Substitutions in a minibinder against MraZ

An arginine on a strand of the transcriptional regulator MraZ offers a binder two kinds of chemistry: a charged tip that can pair with an acid, and a long stem against which nonpolar groups can rest. Around it lie hydrophobic strand residues, charged loops and a neighboring helical patch.

The target sequence is: MDTRFLGTNVCKVDGKGRVSLPAKFRRVLQAEDADCGPGGAPRLYVMHGDTRSEYVECLTGNAYDELLGRIEAMDEGEREREILELLYYSFCDAITVDDAGRFVLPQGARDKLDLDGEAVFQGKGRRFHILKPSDSQAAKDRLAALLDQAAEGKEFFNPISLANPPKPTPVTDNAE

The starting design, a three-helix minibinder of 68 residues, is: SGLERQAEFNWRMYGPGAIEDTRRQIAWLESFDDNPESEDGRAWAEVVESFIAQLREALAYLEAAAAQ

All structures and outcomes here come from a prediction model, and no binding has been measured.

The binder's first helix lies against target E72, E85, L86, Y89 and S90. Its second helix and the following loop reach target K16, R18 and V104, while its third helix covers the arginine, target R102, along with F103 and I95. Each step makes substitutions in the binder and compares the variant with the reference, the best design so far. Substitutions carry forward only when their variant becomes the reference.

The first step combines F9->Y, Q25->T and W28->D. F9 rests against target E85, L86 and Y89, Q25 grazes target D93 and Q107, and W28 covers target K16, V104 and R110. The variant scores below the reference. Y9 loses target L86, and neither T25 nor D28 keeps a steady contact. Removing the broad tryptophan ring is a plausible cause, though its effect is not isolated.

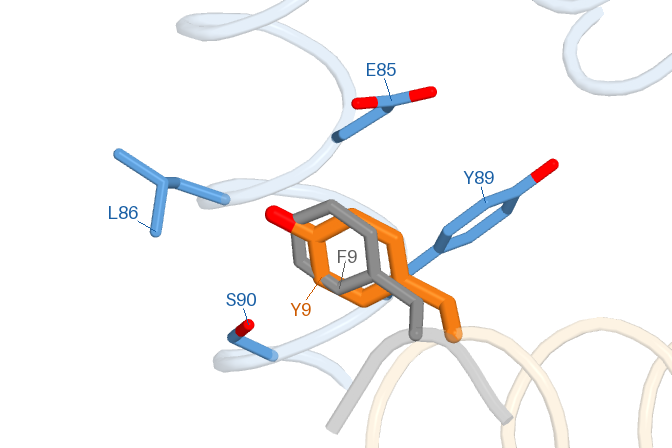
F9->Y, with the old side chain gray, the new one orange, and target E85, L86, Y89 and S90 blue. Here and below, any dashes link polar atoms that lie close in one sampled model; the description keeps to bonds found in a majority of the models.

Next come Q25->R, D40->W, V47->R and Q54->W. Q25 is peripheral, loop residue D40 pairs with target R102, V47 lies against target D98, R102 and F103, and Q54 hydrogen-bonds to target T96. The calculation strongly disfavors the variant and cannot place it reliably. Removing an acid while adding a positive charge near target R102 may be responsible.

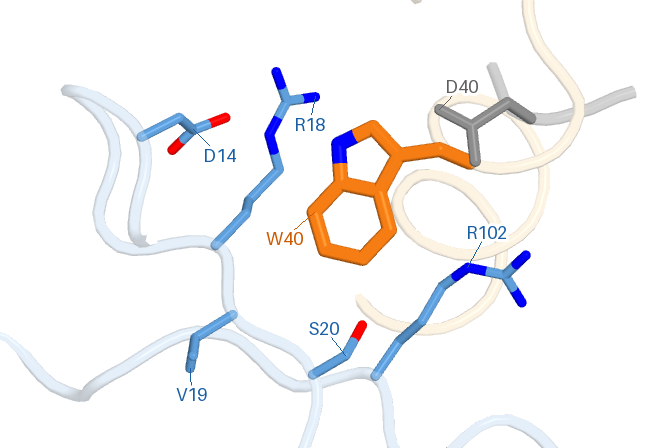
D40->W near target R18, S20 and R102, with the variant laid onto the reference pose.

R5->Y, L29->I and F32->D replace a salt bridge to target E72, a faint contact with target V104, and a loop ring lying on target K16, R18 and V104. This design scores far below the reference, and its position on MraZ is uncertain. Losing both the charge pair and the aromatic cover probably outweighs any attraction between D32 and the nearby basic residues.

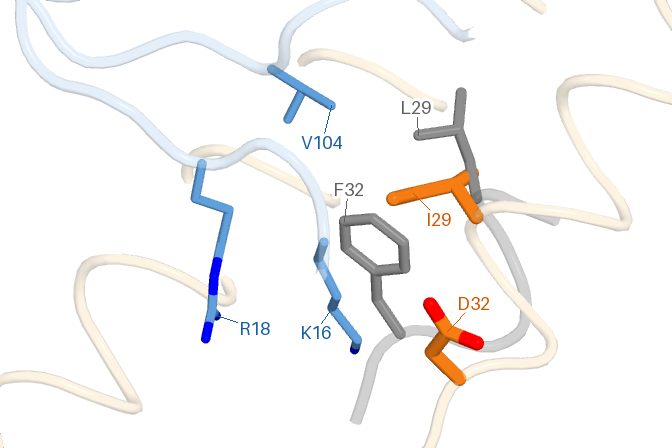
F32->D and L29->I beside target K16, R18 and V104.

F51->Q changes a single third-helix residue, whose ring contacts target I95, V104 and P106. The variant is predicted to bind more tightly and becomes the reference. Q51 still lies against target I95 and V104 and adds a hydrogen bond to the V104 backbone, although the bond from binder Q54 to target T96 is lost. Exposed strand backbone offers polar partners, which likely suit an amide better than a phenyl ring.

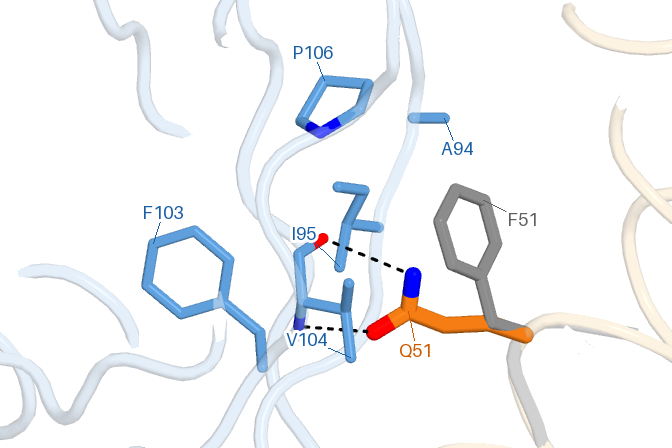
F51->Q among target A94, I95, F103, V104 and P106.

Q25->K alters the second-helix residue that only brushes target D93. The variant scores about level with the reference, which is kept. K25 forms a salt bridge with D93, but such pairs at an interface edge often gain little over contact with water, which may explain the result.

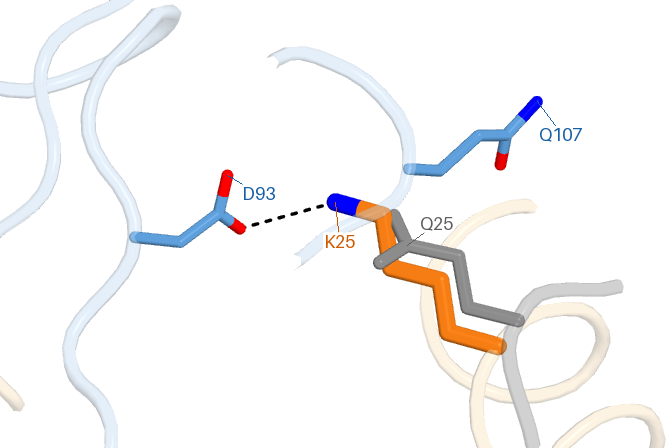
Q25->K near target D93 and Q107.

W44->Y replaces the third-helix tryptophan set among target R18, V19, R102 and F103. Predicted binding is weaker. Y44 keeps both arginines and hydrogen-bonds to target S20 and the V19 backbone, but no longer presses against V19 or F103. The new bonds apparently cannot make up for the larger ring's fit.

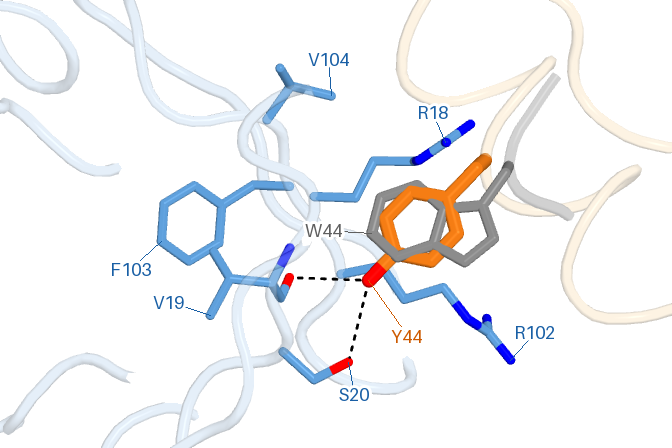
W44->Y among target R18, V19, S20, R102 and F103.

The next step makes F9->W, D33->N and V48->L. F9 contacts target E85, L86 and Y89, while D33 and V48 merely skim target K16 and V104, respectively. The calculation disfavors the combination. W9 keeps the old partners and bonds to target S90, as does binder Y14, while binder N10 loses its bond there and W44 loses target V19. These exchanges do not clearly explain the result.

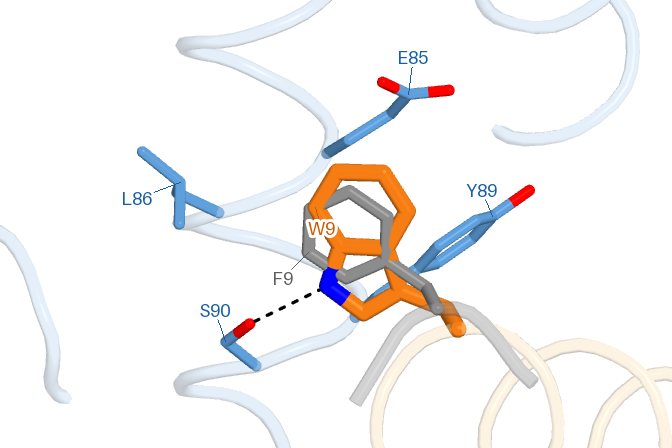
F9->W beside target E85, L86, Y89 and S90.

Y14->N, A43->E, W44->D and S50->T follow together. Y14 rests on target S90, A43 grazes target R102, W44 sits between target R18 and R102, and S50 bonds to target T96. The variant is predicted to bind far more weakly, with no dependable placement. Since even tyrosine falls short at position 44, the small aspartate is a likely contributor, despite the arginines around it.

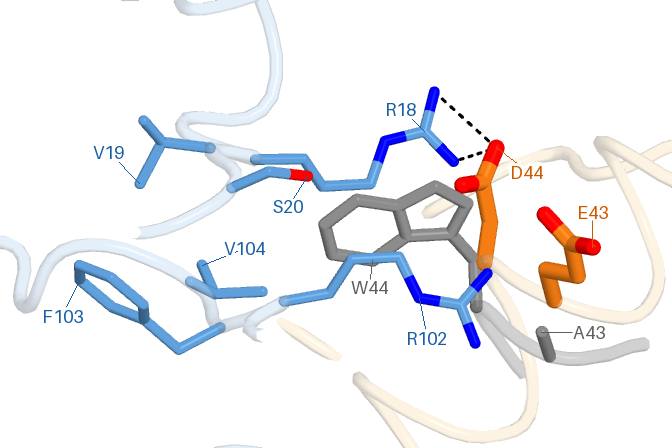
W44->D and A43->E near target R18, V19, R102 and F103.

R5->K, Q6->L and F9->L all fall in the first helix. R5 contacts target L68 and pairs with E72, Q6 bonds to the backbone of target Y89 and C92, and F9 covers target E85, L86 and Y89. The design scores far below the reference. K5 has no steady partner, L6 touches Y89 without the hydrogen bonds, and L9 hardly reaches it. Although binder M13 picks up target L86, the shorter side chains seem to loosen this helix.

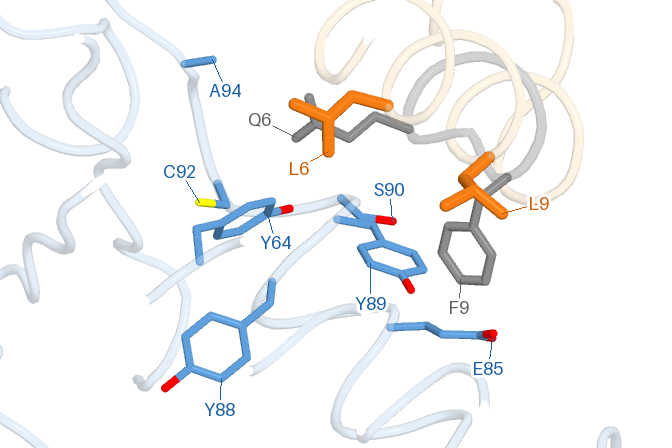
Q6->L and F9->L near target E85, Y89, S90 and C92.

F9->S, W28->F and F32->Y alter three aromatic residues. F9 lies on the target helix around Y89, W28 on target K16 and R110, and F32 on target K16, R18 and V104. The variant is strongly disfavored. S9 bonds to target S90 and Y32 to the target K16 backbone, but S9 gives up E85 and L86, and F28 retains only R110. Lost aromatic surface probably costs more than the bonds return.

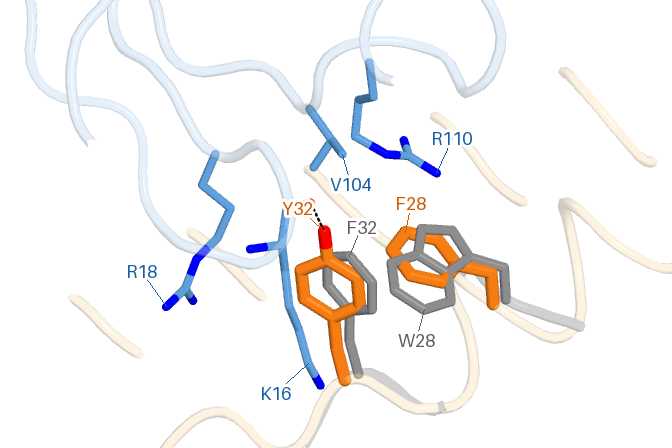
F32->Y and W28->F beside target K16, R18, V104 and R110.

Another step joins F9->R, N10->L, Y14->F and F32->Y. F9 and F32 have the contacts just described, while N10 bonds to target S90 and Y14 leans against it. Predicted binding is much weaker. R9 turns from target E85 and L86 to pair with E72 and bond to Y89. L10 and F14 touch target S90 without bonding, and Y32 again bonds to the target K16 backbone. Losing the ring at 9 and the amide at 10 may be the cost.

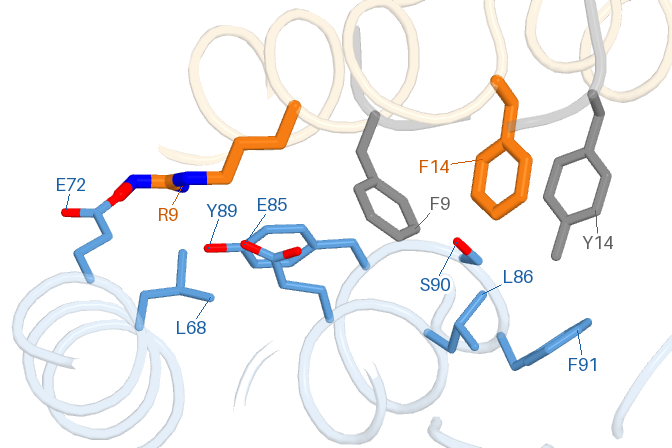
F9->R and Y14->F near target E72, L86, Y89 and S90.

Q25->N, W28->E, D40->W and V47->I come next. Q25 and D40 lightly touch target D93 and R102, respectively, W28 contacts target K16 and R110, and V47 fits against target D98, R102 and F103. The variant scores far below the reference, and the model finds no convincing arrangement. Loss of W28 or crowding near R102 could each contribute.

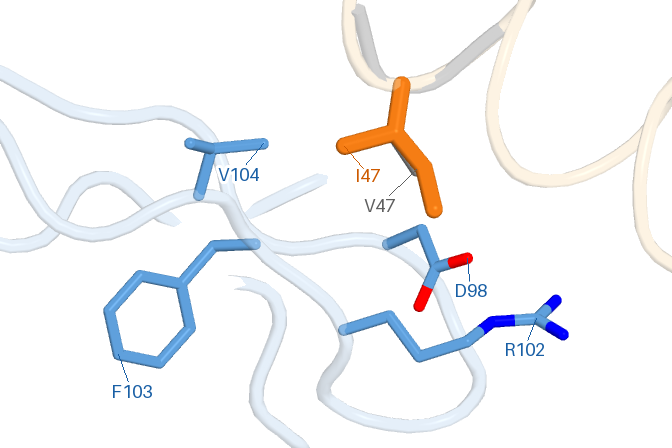
V47->I beside target D98, R102, F103 and V104.

Q6->M, Q51->E and Q54->I replace glutamines that bond to the target backbone: Q6 at Y89 and C92, Q51 at V104, and Q54 at A94. The calculation favors this variant, which becomes the reference. M6 lies along target Y89, C92 and D93, while binder N10 takes up a bond to the Y89 backbone. E51 keeps the glutamine's contacts, and I54 spreads over target R43, A94, I95 and T96. Broader nonpolar contact at 6 and 54 is the likely benefit.

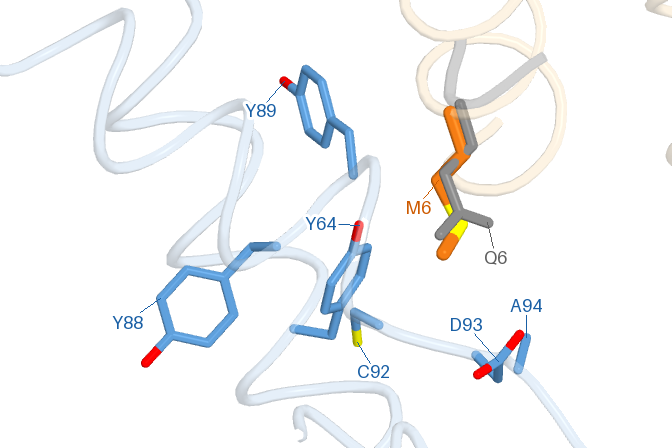
Q6->M among target Y64, Y89, C92 and D93.

The following step makes L3->M, M6->I, F32->M and I54->F. L3 skims target R43 and A94, F32 covers target K16, R18 and V104, and M6 and I54 hold their newly made contacts. The design is predicted to bind far more weakly. M32 keeps its partners, but M3 has none, I6 makes only glancing contacts, and F54 loses target I95 and T96. Binder E51 shifts from target V104 to R43 and T96. Shape may be the problem, with branched isoleucine and rigid phenylalanine fitting less well than the chains they replace.

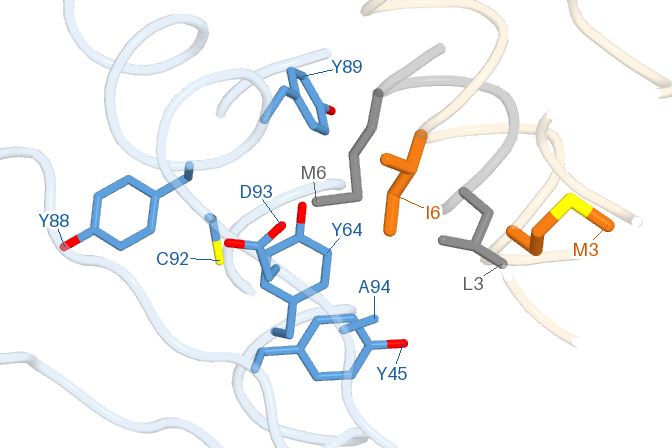
M6->I and L3->M near target Y45, Y64, Y89, C92 and A94.

Q25->K, A43->P, E51->Q and I54->L are then combined. Q25 brushes target D93 and Q107, A43 rests on target R102, E51 bonds to the target V104 backbone, and I54 covers target R43 and A94 through T96. The variant scores above the reference and replaces it. K25 pairs with target D93, the P43 backbone bonds to target R102, Q51 bonds to target A94 and T96, and L54 keeps the isoleucine's partners. Binder D33 and D34 gain salt bridges to target K16, while F32 leaves target R18 and V104. Proline may help by stiffening the loop, but no single substitution can be credited.

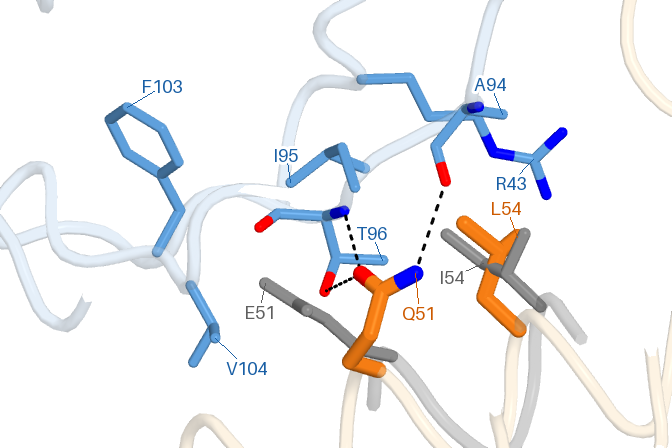
I54->L and E51->Q beside target R43, A94, I95, T96 and V104.

This last variant is the best overall and scores far above the start. It carries Q6->M, Q25->K, A43->P, F51->Q and Q54->L, and its sequence is: SGLERMAEFNWRMYGPGAIEDTRRKIAWLESFDDNPESEDGRPWAEVVESQIALLREALAYLEAAAAQ

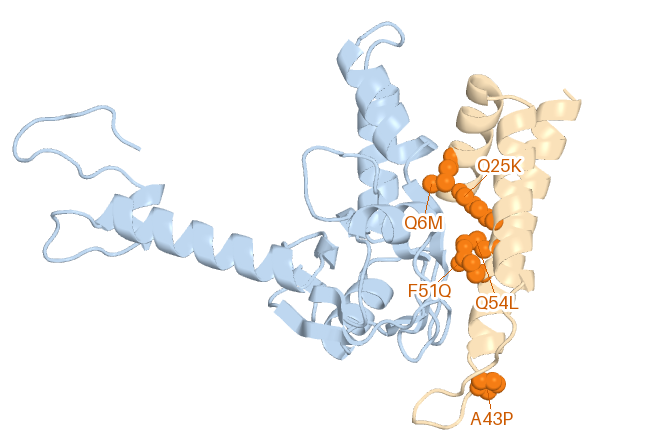
The final complex, with the target pale blue, the binder pale orange, and side chains that differ from the start as orange spheres.

Against MraZ, the predictions favor a tryptophan at binder position 44, between target R18 and R102, and a polar residue such as glutamine at 51 that can bond to strand backbone. Single substitutions support both. Evidence from combined substitutions points to flexible methionine at 6, leucine or isoleucine at 54, and compact valine at 47, with proline accepted at 43. It also favors keeping the binder's aromatic F9, W28 and F32, along with R5 for target E72 and N10 for target S90.

The changes to avoid, by the same predictions, are small or acidic replacements for those rings, and combinations that put bulk or positive charge beside target R102. An added hydrogen bond or salt bridge is not enough by itself, particularly when it comes at the expense of a well-fitted aromatic surface.